A nanobody against an ArsR family transcriptional regulator

An aspartate projects from a helix of our target, placing a negative charge among small polar and aliphatic side chains. The target is a DNA-binding transcriptional regulator of the ArsR family from Rhodobacterales, and the binder is a nanobody. All structures and binding outcomes here are computed predictions, not laboratory measurements.

Target sequence: MTTRIDTAPEDTETDAVFAALAHTSRRRMLDHVRDTPGITVGALAAKFDTSRITVLNHLSVLTDAGLILSEKDGRTRKLFLNAAPMHAIQRRWIDAYGAYWAEQTLTLKDLAEAAFYSSNKDQTS

Starting nanobody: QVQLVESGGGVVQTGDSLMLSCTVSGHDFDNYRLGWFRQTPRKQREFVAAITRVGRRTIYGNSVKGRFTVSRDNAKNMVYLRMNSLKPEDTAVYFCAVLLGVGFDFDENEPELYWGQGTQVTVSS

Predicted complex (target, then binder):
Amino acid sequence: MTTRIDTAPEDTETDAVFAALAHTSRRRMLDHVRDTPGITVGALAAKFDTSRITVLNHLSVLTDAGLILSEKDGRTRKLFLNAAPMHAIQRRWIDAYGAYWAEQTLTLKDLAEAAFYSSNKDQTS
Amino acid sequence: QVQLVESGGGVVQTGDSLMLSCTVSGHDFDNYRLGWFRQTPRKQREFVAAITRVGRRTIYGNSVKGRFTVSRDNAKNMVYLRMNSLKPEDTAVYFCAVLLGVGFDFDENEPELYWGQGTQVTVSS
Repeated sequence: MTTRIDTAPEDTETDAVFAALAHTSRRRMLDHVRDTPGITVGALAAKFDTSRITVLNHLSVLTDAGLILSEKDGRTRKLFLNAAPMHAIQRRWIDAYGAYWAEQTLTLKDLAEAAFYSSNKDQTS
Repeated sequence: QVQLVESGGGVVQTGDSLMLSCTVSGHDFDNYRLGWFRQTPRKQREFVAAITRVGRRTIYGNSVKGRFTVSRDNAKNMVYLRMNSLKPEDTAVYFCAVLLGVGFDFDENEPELYWGQGTQVTVSS
């Protein structure tokens, strides 16, 4: 017995993703990076009415959580969205929820069919 | 205001091990990226090691990889540098720092938000 499903992310990694998403400015930073792959730190910072230090700190939260990748290009730093942590959450929670709902729907169908047969038997009999 | 105080430096022999400690006063320790730099008498600052805010990722300079280990204790507001297999080339003043960068490609130009006074490490041949 060598096959085990051990694909759920560690709770620490998951906590970091949710913590990173729990801030309006950080979500807007993710939107900008999604819309403009390779946007520089400077160009991104210019879109926010806060200090450059504040923007850098927010970006480090996003990179620490794995939601943004950064690449140094000369004296600039380019930013890219990393969808992998969100896909892990989707697989664990959304895909599992979909399977749960499919199971509930089949159960309701079975109950409805049993009631229909009971009703029809009484009428024909 | 944040203060960083390094300790644990001293004079050791080639091949010895040493552990440096850094106490970070003030607030927000859990929200900092932390790292270690060293300065030789020839004035070249060198990146040694960094650790992310939740401790999930550690990054090392090429000259120390495999020999040094960075860790943090968020309950005690402390960051550590364990140095094994010390060489005369490791002789330097070691600085603890709060890092401001957003990537994981650290070098001597990594932006720092706060740094300490340093602790001397001398490795005799």

Numbering runs sequentially along each chain, not by an antibody scheme. The aspartate is target Asp64, which initially forms salt bridges with binder Arg33 in the CDR1 loop and Arg53 in CDR2. The long CDR3 loop reaches from target Ile53 to Arg77. Each mutant is compared with the parent sequence, the best design so far. Swapped residues always belong to the binder, and the residues they touch belong to the target.

We begin with Asn31 to Leu, Gly103 to Met, Asp107 to Glu and Leu113 to Val. Leu113 rests on Ile53, while Asn31 grazes Asn57, Gly103 grazes Ser70 and Arg77, and Asp107 grazes Lys72. Predicted affinity is far lower. No reliable binding arrangement emerges, so we can only suspect that methionine crowds the space beside Arg77.

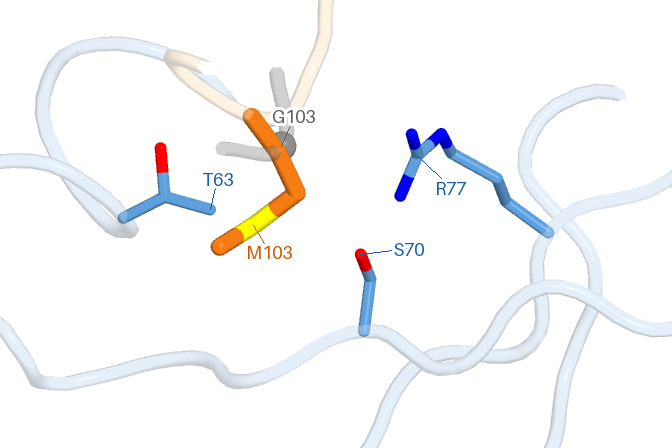
Gly103 to Met near target Thr63, Ser70 and Arg77, with the old residue gray, the new one orange and the target's residues blue. Dashes in these pictures mark polar contacts in a single prediction; only those that persist from model to model count as bonds in the text.

Next come Asn31 to Asp, Leu100 to Pro and Val102 to Ala. In CDR3, Leu100 lies against Ile53 and Leu56, and Val102 against Leu56, Leu59, Ser60 and Arg77. The calculation strongly disfavors this mutant and cannot place it with confidence. Trimming the valine plausibly removes useful hydrophobic packing.

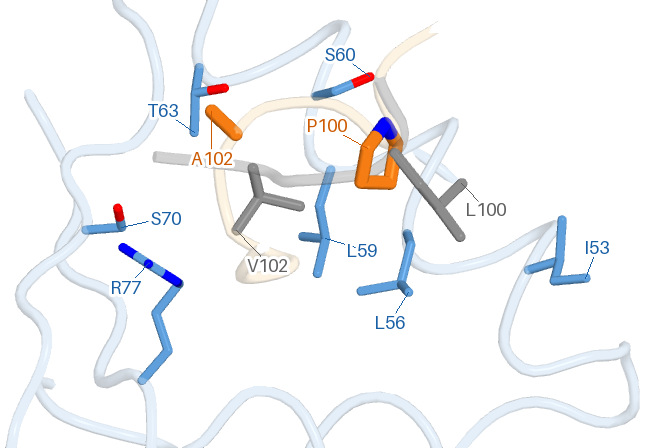
Val102 to Ala and Leu100 to Pro, overlaid on the earlier design's pose, near target Ile53, Leu56 and Leu59.

Consider Arg53 to Ser, Gly103 to Ser and Glu112 to Asp. Besides pairing with Asp64, Arg53 hydrogen bonds to Ser60 and touches Val61, whereas Glu112 has no lasting partner. Predicted affinity decreases sharply. The complex is uncertain, perhaps because nothing compensates for the arginine's lost bonds.

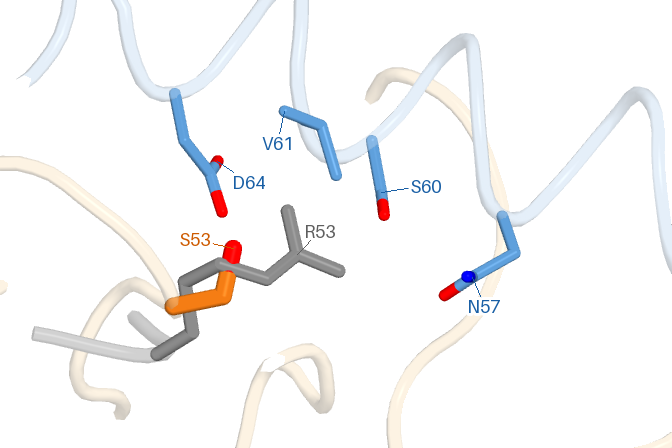
Arg53 to Ser beside target Ser60, Val61 and Asp64.

Another mutant combines Val54 to Ser, Arg56 to His and Leu100 to Thr. In CDR2, Val54 and Arg56 both touch Thr12, and Arg56 pairs with Glu13. Predicted affinity is lower. The nanobody shifts, and His56 touches Glu13 and bonds to the Asp64 backbone, but Ser54 and Thr100 hold no steady contact. Small polar side chains seem to be poor substitutes for these hydrophobic ones.

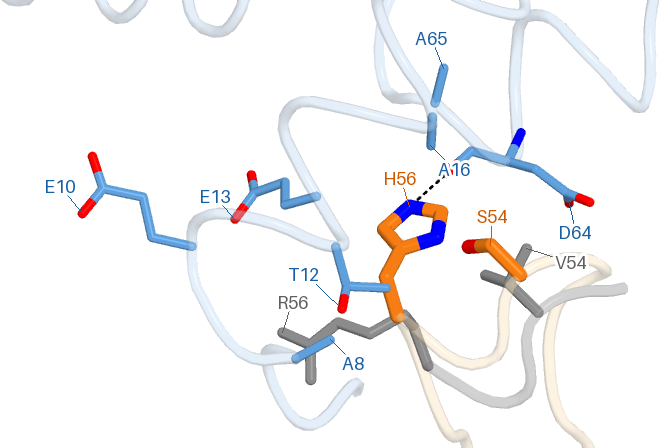
Arg56 to His and Val54 to Ser near target Thr12, Glu13 and Asp64.

Now take Asp30 to Glu, Val54 to Ile, Arg56 to Gly and Gly101 to Phe. Asp30 has no regular partner, and Gly101 only brushes Ser60. The result is a large decrease in predicted affinity, with no dependable complex. Glycine cannot keep the Glu13 salt bridge, and a phenyl ring may not fit at position 101.

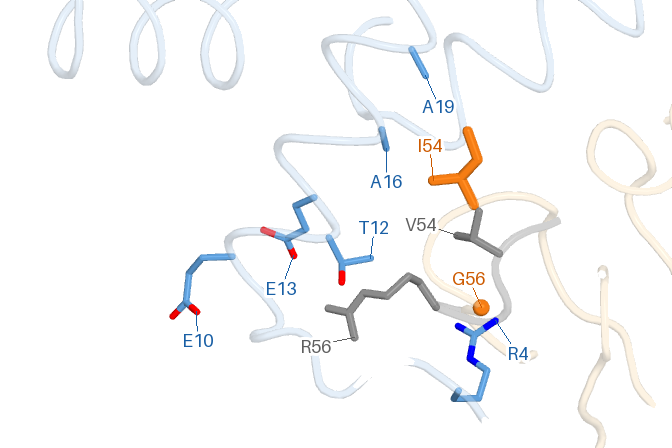
Arg56 to Gly and Val54 to Ile near target Thr12, Glu13 and Ala16.

The next swaps are Arg53 to Tyr, Gly103 to Tyr, Phe104 to Arg and Asp107 to Leu. Phe104 leans on Thr63, next to the aspartate that Arg53 holds. This mutant is heavily disfavored by the calculation. Its placement is unresolved, but giving up both a salt bridge and an aromatic contact is a likely cost.

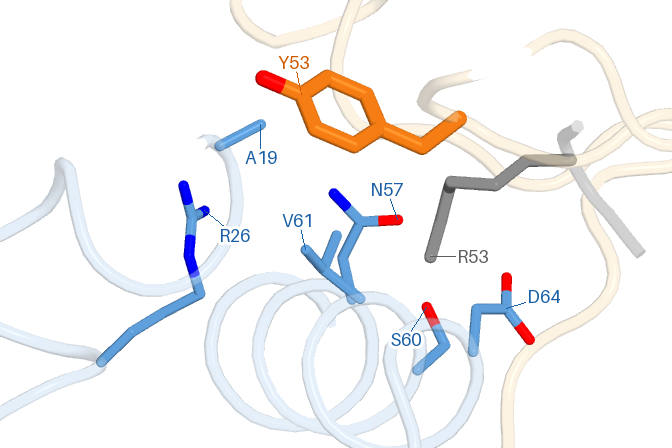
Arg53 to Tyr beside target Ser60, Val61 and Asp64.

Arg53 to Ser and Gly103 to Ser return, now with Phe104 to Tyr. The old residues meet the helix from Ser60 to Asp64 and, lightly, Ser70 and Arg77. Predicted affinity increases, and this becomes the parent sequence.

The nanobody repositions so that Ser53 hydrogen bonds to Asp64 through both backbone and side chain. Tyr104 also bonds to Asp64 while still touching Thr63, and Ser103 bonds to Arg77. Binder Val54 settles against Ala16, Asp64 and Ala65, although binder Arg33 loses its bond to Thr63. Since the same serines fare badly alongside Glu112 to Asp, the tyrosine hydroxyl may be what completes this network. Notice that well-placed neutral donors can satisfy a carboxylate.

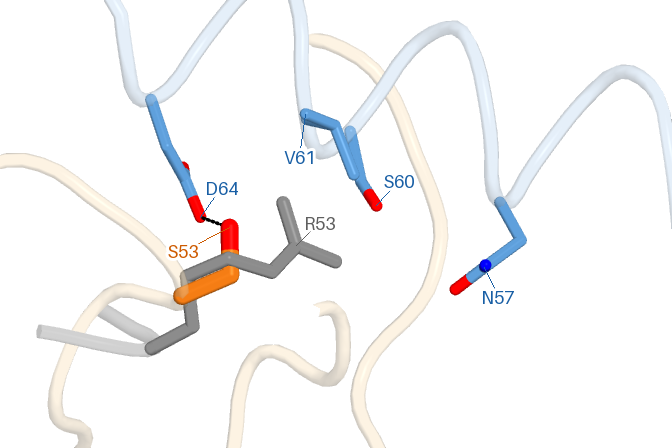
Arg53 to Ser with target Asn57, Ser60, Val61 and Asp64.

On this background we have Ser53 to Met, Val54 to Gln, Arg57 to Lys and Leu113 to Phe. Ser53, Val54 and Arg57 all contact Asp64, while Leu113 now lacks a steady partner. Predicted affinity is much lower, and no convincing complex forms. Methionine has no hydroxyl for Asp64, and glutamine probably suits the target's alanines poorly.

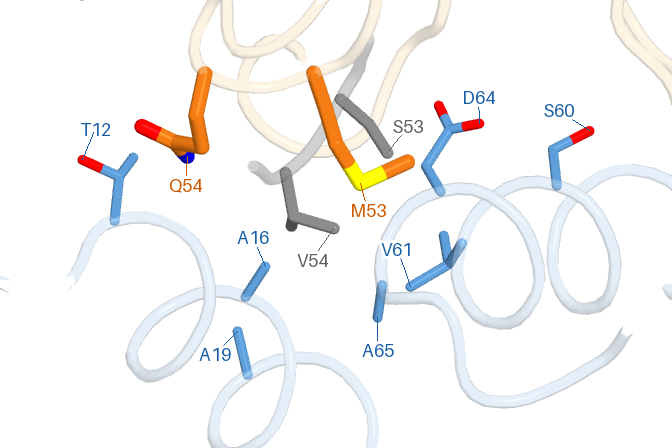
Ser53 to Met and Val54 to Gln near target Ala16, Asp64 and Ala65.

Thr52 to Arg and Tyr104 to Pro replace a residue that rests against Asp64 and one that bonds to it. The pair is strongly disfavored by the calculation, leaving the binding geometry undefined. Proline removes the aromatic ring and its hydroxyl, and arginine may be too long here despite its complementary charge.

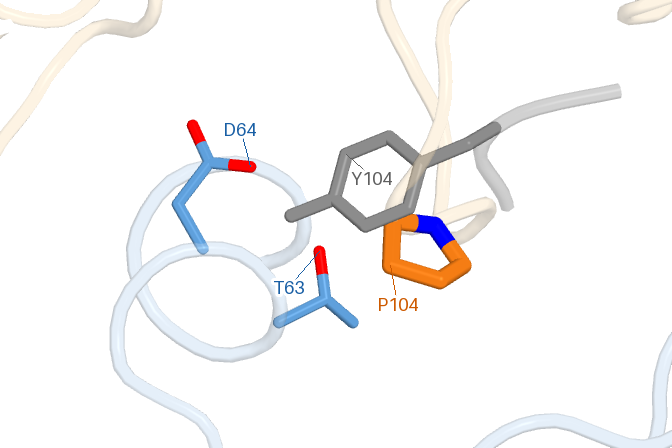
Tyr104 to Pro beside target Thr63 and Asp64.

Turn to Asn31 to Asp, Val102 to Ala and Glu112 to Asp. Asn31 now touches Val61, and Val102 sits in a pocket of Val41, Leu59, Ser70, Arg77 and Leu79. Predicted affinity decreases greatly. Ala102 keeps a backbone bond to Ser70 but packs only against Leu59, Asp31 makes just glancing contacts, and binder Ser53 loses its bonds to Asp64. An underfilled pocket is the likeliest explanation, although the alanine is not tested alone.

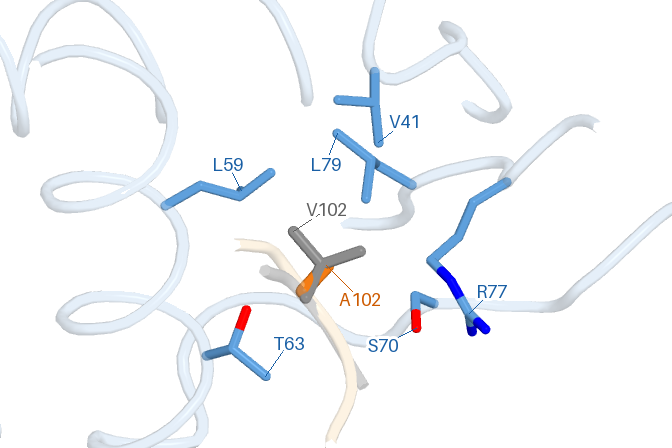
Val102 to Ala among target Val41, Leu59, Ser70, Arg77 and Leu79.

Within CDR3, take Gly101 to Pro, Tyr104 to Asn and Leu113 to Glu. Gly101 skims Leu56, Leu59, Ser60 and Thr63, while Tyr104 spans Thr63 and Asp64. Far lower predicted affinity follows, without a trustworthy structure. Proline may distort the loop where it hugs the helix, and asparagine is probably too short to stand in for tyrosine.

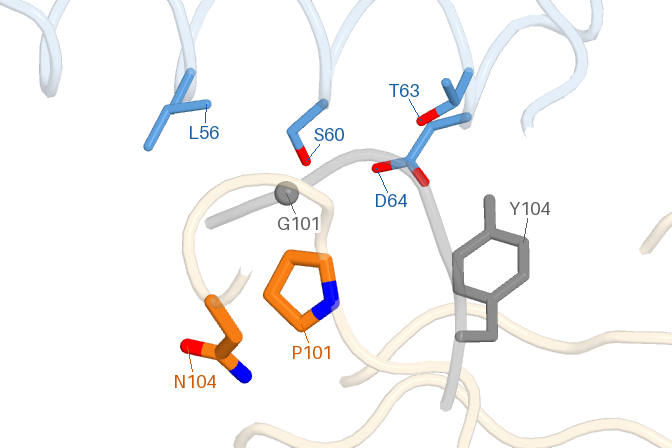
Gly101 to Pro and Tyr104 to Asn near target Leu56, Ser60, Thr63 and Asp64.

Arg56 to Asp comes next, with Leu113 to Ile. Of the old residues, only Arg56 has a steady contact, with Thr12. The calculation disfavors the mutant. Asp56 still touches Thr12, but the nanobody moves. Binder Arg57 gains a salt bridge to Asp64, while Ser53 and Val54 lose their hold on that residue. Repulsion between the new carboxylate and target Glu13 might drive the shift.

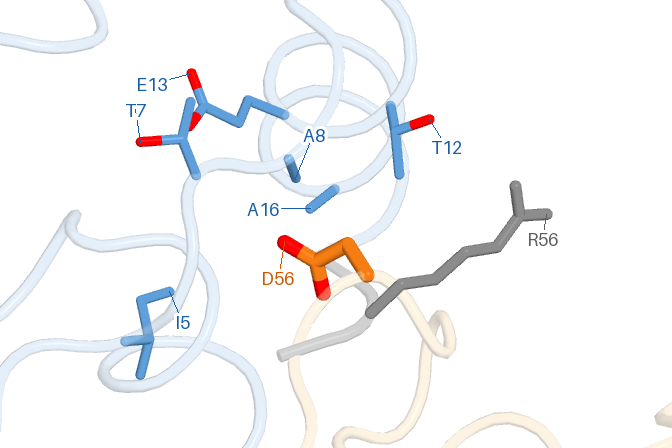
Arg56 to Asp near target Thr12, Glu13 and Ala16.

Thr52 to Lys and Val102 to Ser alter a neighbor of Asp64 and the occupant of the Leu59 pocket. Predicted affinity decreases steeply, and the nanobody finds no assured position. A hydroxyl is presumably a poor match for this largely hydrophobic pocket, and lysine may crowd position 52.

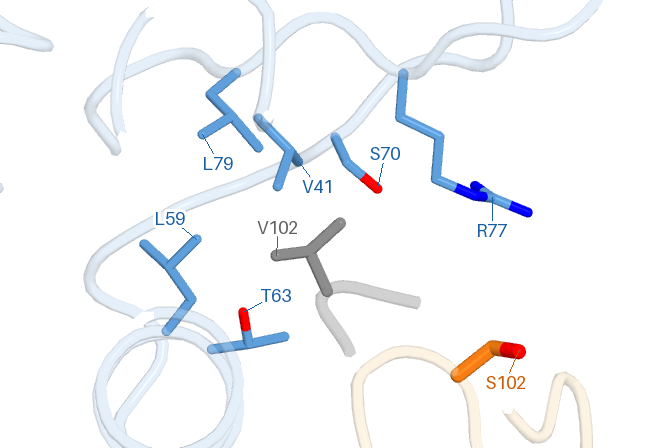
Val102 to Ser, overlaid on the earlier design's pose, among target Val41, Leu59 and Leu79.

In CDR2, consider Gly55 to Pro, Arg56 to Tyr and Arg57 to Lys. Gly55 brushes Thr12 and Ala16, Arg56 touches Thr12, and Arg57 bonds to the Asp64 backbone. Here predicted affinity is lower. Pro55 gains packing against Ala16 and Asp64, but Tyr56 and Lys57 hardly reach the target, and binder Ser53 again loses its bonds to Asp64. The added packing apparently does not repay those losses.

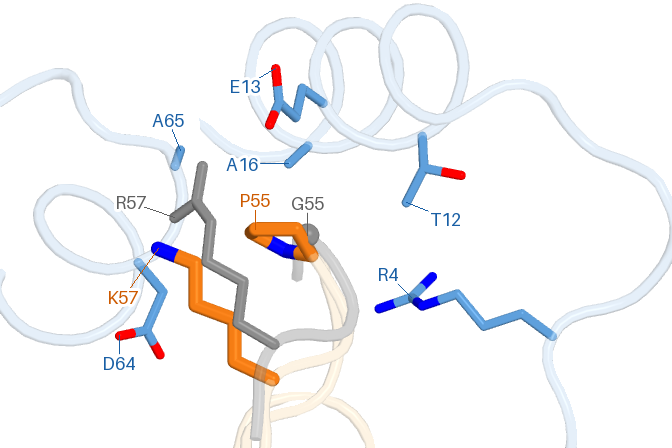
Gly55 to Pro and Arg57 to Lys near target Thr12, Ala16 and Asp64.

Another mutant carries Asn31 to Asp, Thr52 to His, Leu100 to Pro and Tyr114 to Trp. The old residues touch Val61, Asp64, Asn57 and, faintly, Ile53, respectively. It is favored by the calculation and becomes the parent sequence.

Asp31 forms a salt bridge with Arg26, and His52 stays against Asp64. Pro100 covers Ile53, Leu56 and Asn57, while the broad ring of Trp114 lies on Ile53. Charge pairing and better burial of hydrophobic surface may both contribute, but no swap is isolated. Asp31 and Pro100 appear earlier only alongside Val102 to Ala, which strengthens our suspicion of that alanine.

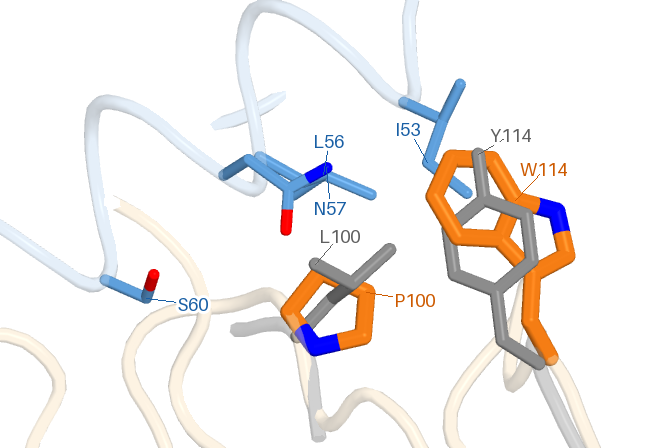
Leu100 to Pro and Tyr114 to Trp near target Ile53, Leu56 and Asn57.

Now take Glu112 to Asp and Leu113 to Tyr. In this parent Glu112 rests on Ile53, and Leu113 has no lasting contact. Predicted affinity is higher, and both swaps are kept. Asp112 forms a salt bridge with target Arg52 and touches Leu56, while Tyr113 finds no steady partner. Elsewhere, binder Val102 regains a contact with Val41, the Gly101 backbone bonds to Ser60 instead of Leu56, and Ser103 loses its bond to Arg77. The salt bridge is a plausible cause, though Asp112 also occurs in strongly disfavored mutants, so any benefit probably depends on its surroundings.

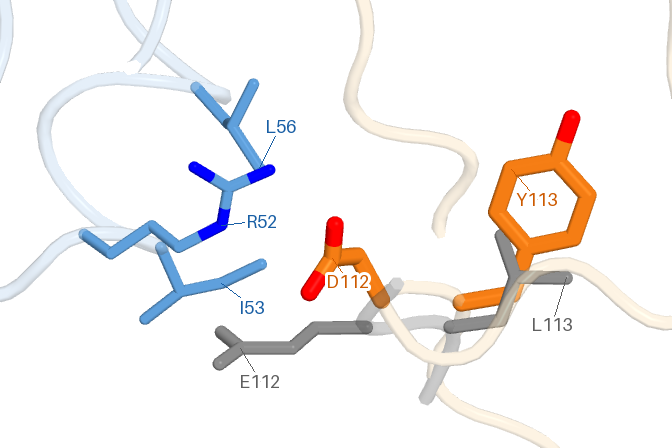
Glu112 to Asp and Leu113 to Tyr near target Arg52, Ile53 and Leu56.

This mutant is the best overall, with far higher predicted affinity than the start. It carries Asp31, His52, Ser53, Pro100, Ser103, Tyr104, Asp112, Tyr113 and Trp114.

Final nanobody: QVQLVESGGGVVQTGDSLMLSCTVSGHDFDDYRLGWFRQTPRKQREFVAAIHSVGRRTIYGNSVKGRFTVSRDNAKNMVYLRMNSLKPEDTAVYFCAVLPGVSYDFDENEPDYWWGQGTQVTVSS

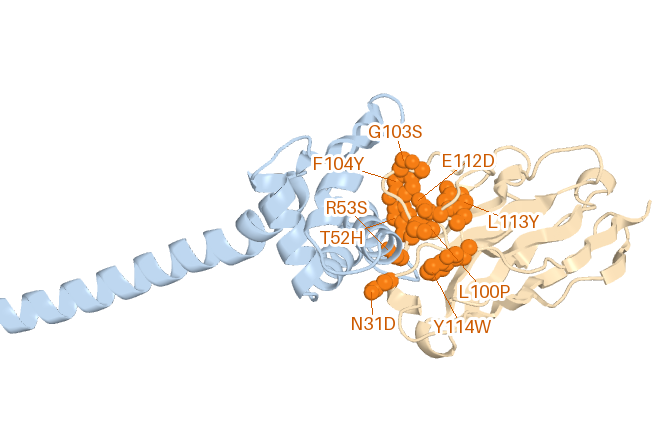
The whole final complex, with the target pale blue, the binder pale orange and side chains that differ from the start as orange spheres.

What does this target want? The predictions favor surrounding target Asp64 with a positive charge from binder Arg33, hydroxyls from Ser53 and Tyr104, and packing from His52 and Val54. They favor a branched hydrophobic residue, Val102, in the pocket around target Leu59, with Pro100 and Trp114 covering target Ile53 and a glycine at binder position 101 close to the helix. Around the edge they favor complementary charges: binder Asp31, Asp105 and Asp112 meet target Arg26, Arg77 and Arg52, and binder Arg57 meets target Glu13.

The predictions disfavor mutants with a smaller or polar residue at binder position 102, a long cation at 52, a ring at 101 or no aromatic ring at 104, as well as those that break the bonds from Ser53 to target Asp64. Because the swaps always come in groups, each of these preferences remains an inference.